Engineer: The target is a Cytobacillus protein involved in plasmid replication-relaxation, possibly just one domain of it: MEALIQDQPNPGVTQEYPLLTTKKGEVPLWDHPFLKGTKVLPKKYYPYTNLESVVEHFTRGRLDEKDFTLLKVLGDAICANENQLRRYLLPIMSSSQTSLRLDRLRRNGFVERWKIRIHGEEDIVKPPAPFTLGMAGFKLLKHYYNSDFFMDSNRWDSLGVGGIKRYVSMNELRCLMAEMNILKKWKWNPIIATNHQNNRPLGAAIIEFPQGQMNFLIDRVQGTQNYIGYFKERLFNWKNIYEHYGRIPVSEFPDNTSYIIIFASTLSIANHIHQELMLDTFPFNIWVCVEEDVLESGFNTSFYIPNKQDLKRIRLDF

The starting design is a 66-residue minibinder: MKNEEEAKKFIEQLEYKVEQLEKIGTKEAEEKVEELEDYIEVLENNLEFGTDMPEDFAEDVKEKLK

The two are predicted to dock like this:
């Protein structure tokens, strides 16, 4: 159970962050308040630092097509842990090949590995290592996919663990959707409406249901931050957009029915958001996805529809 | 990490095989050493960073050991 961590008695997450623990006293790993982490260089480290060297490495065949595919998958994911990369790549390469290639790519600075720990539990809990593009990987992908977004490797100094845990959490949903064959398109930070407002959801997906396609607009709740204030502002901005256009237009997406998906780590946080923001009163569709339920019961039974007083658990059939 | 003791056992076995191959010293033995060292590195990283050993990895390692 690597994604749900039993709370320790001293100091306990339950005492400082009661909404971040499940009824069983567990803490969702990727919303854990005591996460810390650093980038760790490999023992054999010979990074490429300029575009010419990177492109020459590729054109000389020292990167094969599967290495390039791995880099593109990681670049598109922004940050994914090794287990998520194995899952994304499984149709193309084995889990063993993925791990072997990640280690080789690290040596030349194409990817970077992060060591994540829980403060006070460094020897007990060893979370799966997240990966990000390295400088060489970023340069290579921007050279061949100039119009695509990739996270510049130097931005991780400021994003840190806070950024890592957001993307890792989102990639768990994305992986599940991909494995279920319902994910038709994914876009990070999509533009909503034509006026380029900065109220972009963290990610959006086209989801295939038996009755047709739907747009999921997904935001991750960060349980140690002022998420009530954050979502109050965003939901009201989306309400204004909806009242102006009669829908929530997503750039580069078809005009499908849109669902706002609030992705919370625990049911307690989800209930707190609904209690404070009255999610049932908005003119557009809002569902809540609860990570503890994803991990215990599976994706299809982890969604809730807000009603007048409560969140009502639903089952999605695909 | 699941099967942490199995991973540690594989590392010991792979390191022993590497030691034997280094005594041979042929080009073919040196190439095999490099391959086995890549497997050792994956296992060491799995132990250090908390990533599970890949599900197909145990069979790959057993094949490389003979």
């Amino acid at each position: 159970m690597e994604a749900l961590i039993q709370d320790q008695p001293n100091p306990g997450v339950t005492q400082e962050y009661p909404l971040l623990t499940t009824k069983k006293g567990e803490v969702p790993l990727w919303d854990h308040p005591f996460l810390k982490g650093t980038k760790v260089l490999p023992k054999k480290y010979y990074p490429y630092t300029n575009l010419e060297s990177v492109v020459e490495h590729f054109t000389r065949g020292r990167l094969d097509e599967k290495d390039f595919t791995l880099l593109k998958v990681l670049g598109d994911a922004i940050c994914a842990n090794e287990n998520q990369l194995r899952r994304y790549l499984l149709p193309i390469m084995s889990s063993s090949q993925t791990s072997l290639r990640l280690d080789r790519l690290r040596r030349n600075g194409f990817v970077e590995r992060w060591k994540i720990r829980i403060h006070g539990e460094e020897d007990i809990v060893k979370p799966p290592a997240p990966f990000t593009l390295g400088m060489a990987g970023f340069k290579l992908l921007k050279h061949y996919y100039n119009s695509d977004f990739f996270m510049d490797s130097n931005r991780w100094d400021s994003l840190g663990v806070g950024g890592i845990k957001r993307y890792v959490s989102m990639n768990e949903l994305r992986c599940l959707m991909a494995e279920m064959n319902i994910l038709k398109k994914w876009k990070w930070n999509p533009i909503i409406a034509t006026n380029h407002q900065n109220n972009r959801p963290l990610g959006a997906a086209i989801i295939e249901f038996p009755q047709g396609q739907m747009n999921f607009l997904i935001d991750r709740v960060q349980g140690t931050q002022n998420y009530i204030g954050y979502f109050k502002e965003r939901l009201f901005n989306w309400k204004n957009i909806y009242e102006h256009y009669g829908r929530i237009p997503v750039s580069e997406f078809p005009d499908n029915t849109s669902y706002i998906i609030i992705f919370a780590s625990t049911l307690s946080i989800a209930n707190h958001i609904h209690q404070e923001l009255m999610l049932d009163t908005f003119p557009f569709n809002i569902w809540v996805c609860v990570e503890e339920d994803v991990l215990e019961s599976g994706f299809n039974t982890s969604f809730y529809i807000p009603n007048k007083q409560d969140l009502k658990r639903i089952r999605l059939d695909f | 990490m699941k099967n942490e003791e199995e991973a540690k056992k594989f590392i010991e076995q792979l390191e022993y095989k590497v030691e034997q191959l280094e005594k041979i010293g042929t080009k073919e033995a040196e190439e095999k050493v490099e391959e086995l060292e890549d497997y050792i590195e994956v296992l060491e990283n799995n132990l250090e960073f908390g990533t599970d050993m890949p599900e197909d990895f145990a069979e790959d390692v057993k094949e490389k050991l003979k």

What does the site look like?

Analyst: The target's helices present S96, L100, acidic E82 and D103, and basic R86 and R107, while its strands add R113, K115 and R117. The binder meets them with its second helix, the following loop and the start of its third helix. All structures and binding outcomes here are computed, not measured.

Engineer: Take D38R+V42I+D56G. The binder's D38 forms a salt bridge with the target's R107, V42 rests against target S99 and L100, and D56 hydrogen-bonds to target S94 and S96. Say whether this raises predicted binding.

Analyst: It doesn't; it lowers it sharply, leaving no reliable pose. Arginine may repel R107, and glycine has no side chain for the serines, but the swaps aren't separated.

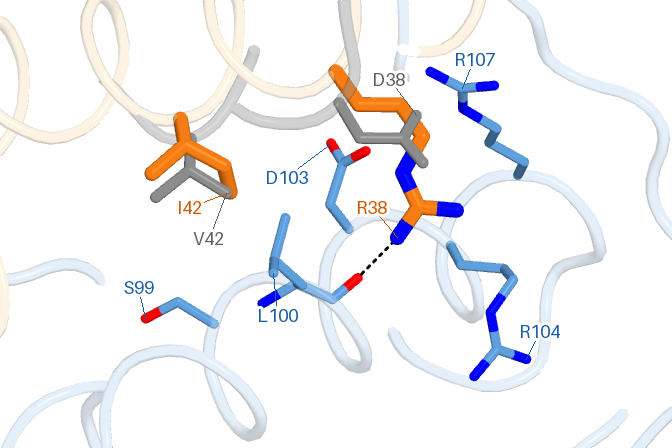
V42I and D38R near target L100, D103 and R107, with old side chains gray, new ones orange and target residues blue. Here and below, any dashes link polar atoms that lie close in one sampled model; the text follows the consensus of the predictions, so the two can differ.

Engineer: The binder's F57 lies against target S96 and L100, with a backbone hydrogen bond to S96. Is F57D predicted to bind less or more avidly than the running best?

Analyst: Less avidly, and its placement is uncertain. A charge probably suits this partly greasy spot poorly.

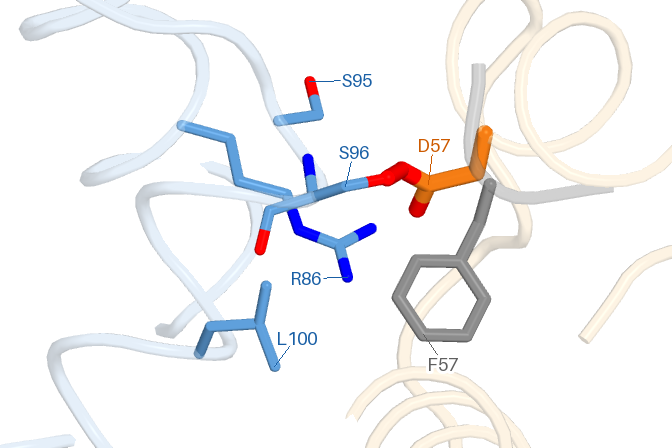
F57D near target S96 and L100.

Engineer: The binder's E15, in the first helix, has no steady target contact. True or false: with E15K, predicted binding falls below the running best.

Analyst: False; it improves, making this the running best. K15 has no steady contact either, though binder E37 gains a salt bridge to target K44. Any effect is presumably indirect.

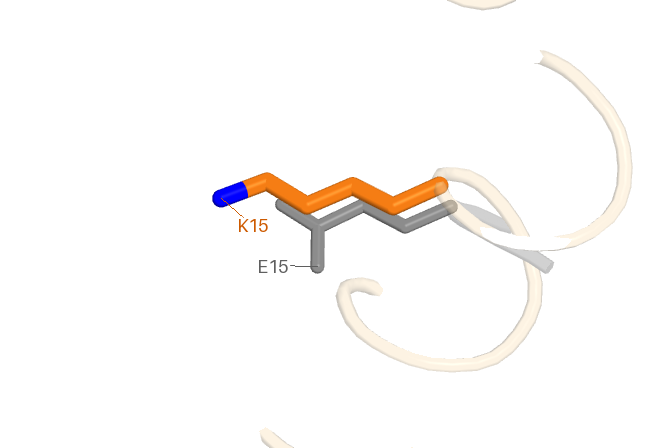
E15K, with no target residue close enough to draw.

Engineer: N3G+T26S changes two binder loop residues, neither in steady contact with the target. Does predicted binding improve?

Analyst: No, it's about on a par, so neither swap is kept. The new residues also stay off the interface.

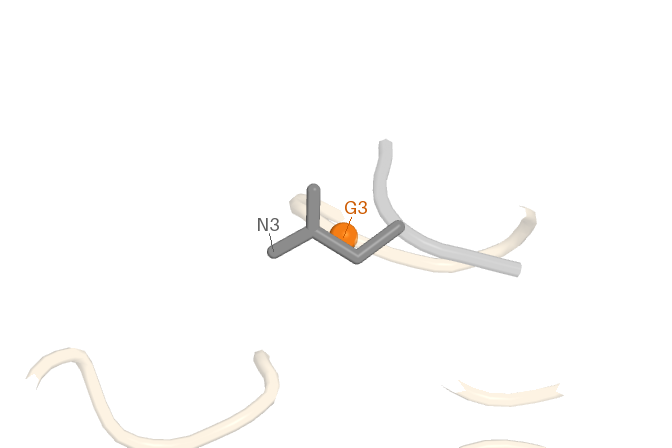
N3G, with no target residue close enough to draw.

Engineer: In N3G+F10L+F57M, the binder's N3 and F10 are off the interface, while F57 touches target S96 and L100. Say whether this raises predicted binding.

Analyst: It does, greatly, and all three swaps enter the running best. M57 retains only packing against S96. Binder D52, E55 and D60 pick up target N83, S95 and S96 respectively, while the E37 bridge disappears. Flexible, uncharged methionine may let the loop settle, but F10L or N3G could also be responsible.

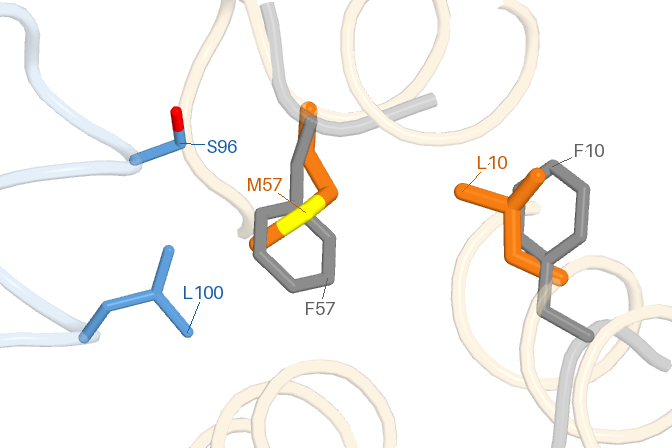
F57M and F10L, with target S96 and L100.

Engineer: Now E41Q+E48S. The binder's E41 pairs with target R107 while sitting near acidic D103. Its E48 pairs with target K115 and has a backbone hydrogen bond with R117. Less or more avid in the prediction?

Analyst: Far less avid. Both salt bridges vanish, though the backbone bond survives. Losing attraction to this basic surface probably outweighs any relief beside D103.

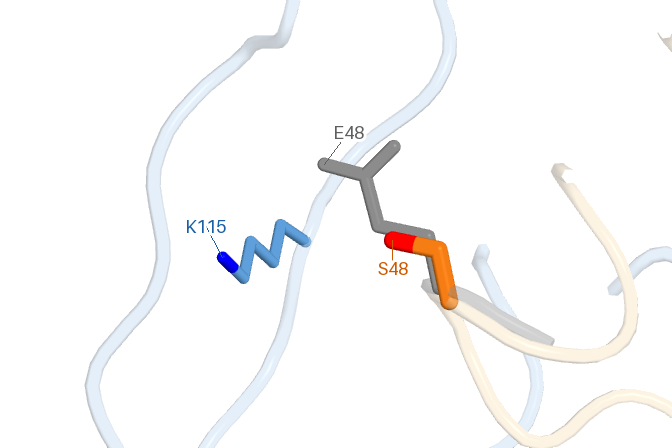
E48S near target K115.

Engineer: D38N alters only the binder's aspartate that bridges to target R107. True or false: it is predicted to bind less well than the running best.

Analyst: True. N38 still hydrogen-bonds to R107 and is nearly the same shape, which suggests the charge itself matters.

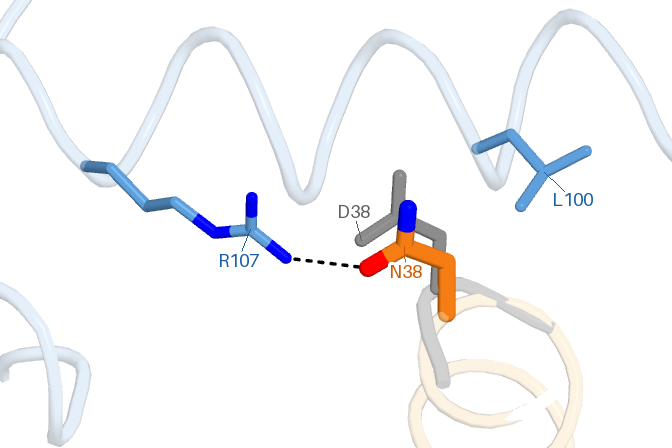
D38N near target L100 and R107.

Engineer: The binder's F49 nestles among target V40, R113, W114, K115 and A129. Does F49M improve predicted binding?

Analyst: No, it's roughly level, and F49 stays. Methionine reaches the same residues except W114, so hydrophobic bulk seems sufficient without a ring.

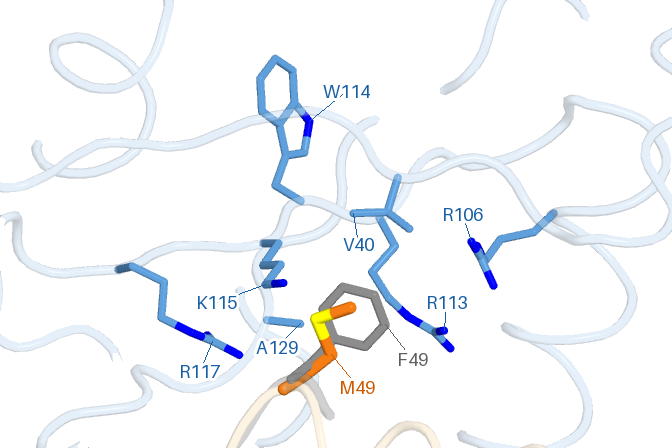
F49M among target V40, R113, W114, K115 and A129.

Engineer: Consider L47M+E48Q+E55D. The binder's L47 grazes target K126, E48 pairs with target K115, and E55 hydrogen-bonds to target S95. Say whether this raises predicted binding.

Analyst: It doesn't; it lowers it substantially. M47 still grazes K126, but neutral Q48 loses the salt bridge and shorter D55 only brushes S95. Either loss could contribute, and a new hydrogen bond from binder N46 to target R86 doesn't compensate.

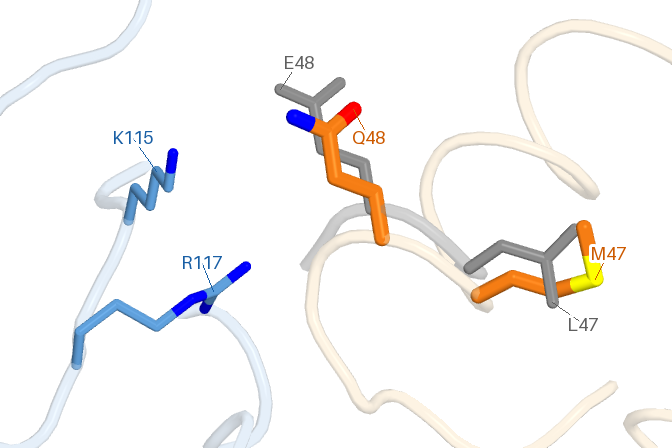
E48Q and L47M, with target K115 and R117.

Engineer: With L47K+D56Q, the binder's L47 starts at the edge of target K126, and D56 is bonded to target S94 and S96. Is predicted binding less or more avid?

Analyst: Much less avid, even though binder E48 gains salt bridges to target R117 and K126. K47 remains peripheral, Q56 loses the serine bonds, and binder P54 and E55 lose contacts alongside it. A short aspartate may anchor this loop, though lysine beside K126 could also hurt.

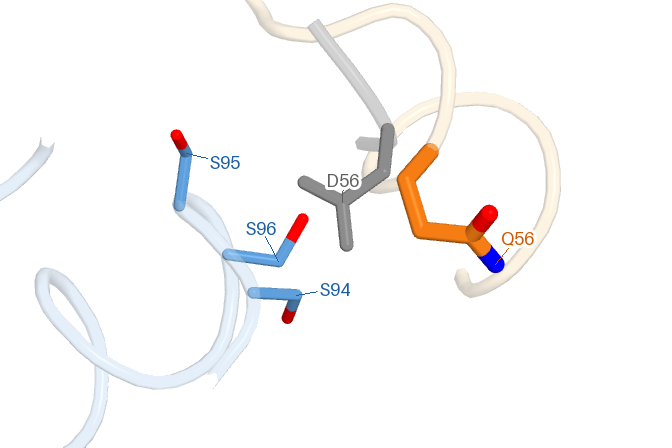
D56Q near target S94, S95 and S96.

Engineer: The binder's Y39 leans on target L100, and E41 bridges to target R107 beside D103. True or false: Y39Q+E41R is predicted to bind less well than the running best.

Analyst: True, by a wide margin. Q39 hardly reaches L100. R41 pairs with D103 but faces R107's like charge, and binder N45 loses its bond to D103. The charge reversal and the lost packing are both plausible causes.

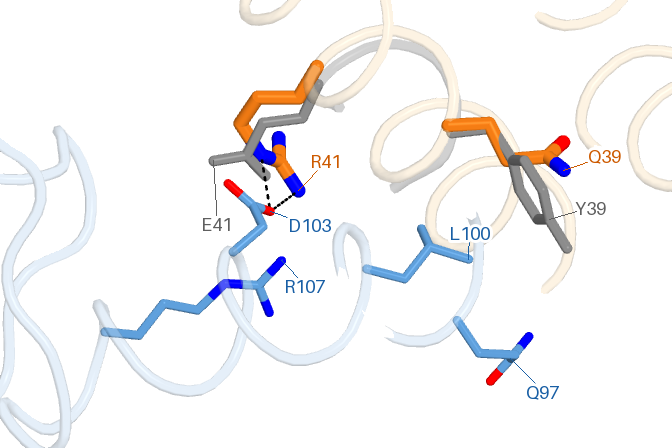
E41R and Y39Q near target L100, D103 and R107.

Engineer: Next is E41Q+V42F+E55D. The binder's E41 pairs with target R107, V42 sits against target S99 and L100, and E55 bonds to target S95. Does predicted binding improve?

Analyst: No, it declines steeply. Q41 and D55 lose those interactions. F42 keeps the same neighbours, but binder E48 lets go of target K115 and R117. The bulky ring may displace the helix, though its share is unclear.

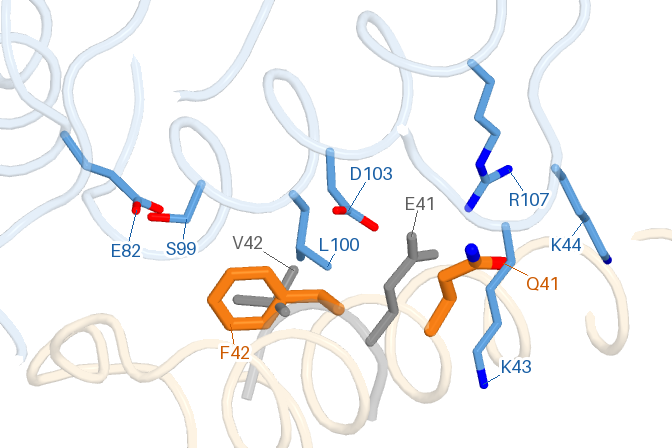
V42F and E41Q near target S99, L100, D103 and R107.

Engineer: In D38L+Y39L+N45E, the binder's D38 pairs with target R107, Y39 touches target L100, and N45 bonds to target D103 while touching R113. Say whether this raises predicted binding.

Analyst: It doesn't; it lowers it heavily. Both leucines touch L100, but the bridge from position 38 is gone. E45 pairs with target R106 and R113 yet crowds D103 with like charge, and the binder's loop loses bonds to target S95 and S96. The new bridges apparently can't offset all that.

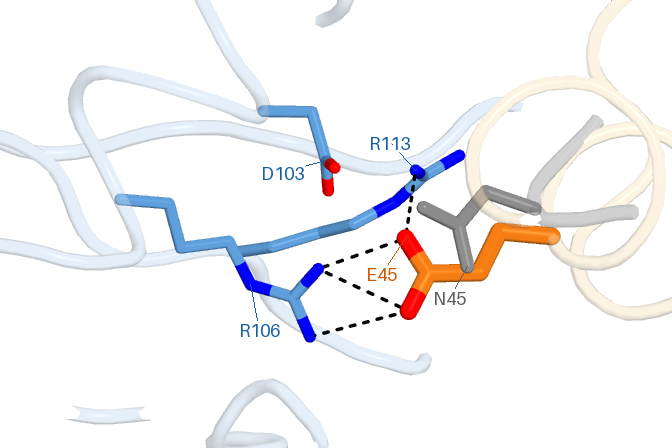
N45E near target D103, R106 and R113.

Engineer: Take N46M+T51D. The binder's N46 skims target E82 and R86, and T51 hydrogen-bonds to E82. Less or more avid in the prediction?

Analyst: More avid, so both swaps join the running best. D51 sits near acidic E82, but bridges to target R113 and hydrogen-bonds to the backbone of target A129. M46 just brushes R113. The aspartate looks the likelier contributor, though neither swap appears alone.

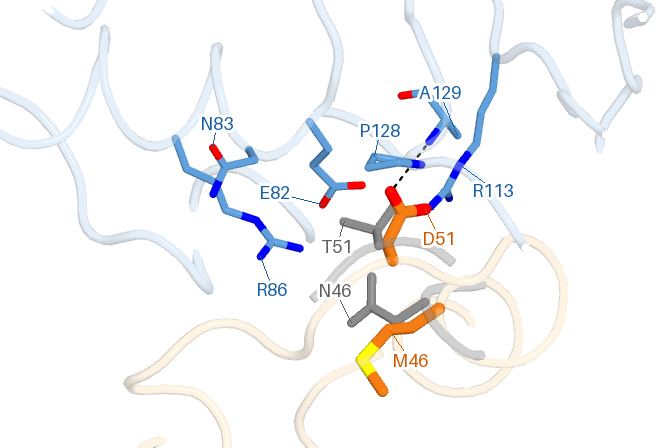
T51D and N46M near target E82, R86, R113 and A129.

Engineer: Which design is best overall?

Analyst: The one carrying N3G+F10L+E15K+N46M+T51D+F57M, which has a confidently modelled interface and is predicted to bind far better than the start: MKGEEEAKKLIEQLKYKVEQLEKIGTKEAEEKVEELEDYIEVLENMLEFGDDMPEDMAEDVKEKLK

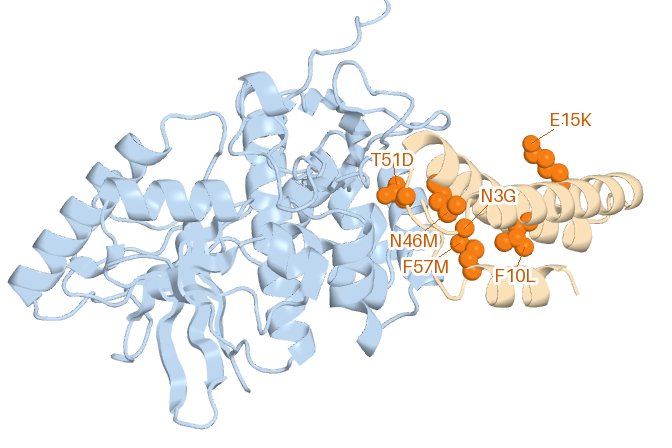
The final complex, with the target pale blue, the binder pale orange and side chains that differ from the start as orange spheres.

Engineer: What does this target want from a binder?

Analyst: The predictions favor acidic side chains facing its basic residues: binder D38 and E41 at R107, E48 at K115, and probably D51 at R113. Only D38's charge is examined in isolation. They also favor keeping binder E55 and D56 against the target's serines, and neutral N45 beside its D103.

For packing, they favor binder Y39 and compact V42 against target L100, phenylalanine or methionine at 49, and an uncharged, hydrophobic residue such as methionine at 57. They argue against aspartate at 57, against neutralizing or reversing the interface acids, and against trading established contacts for new salt bridges.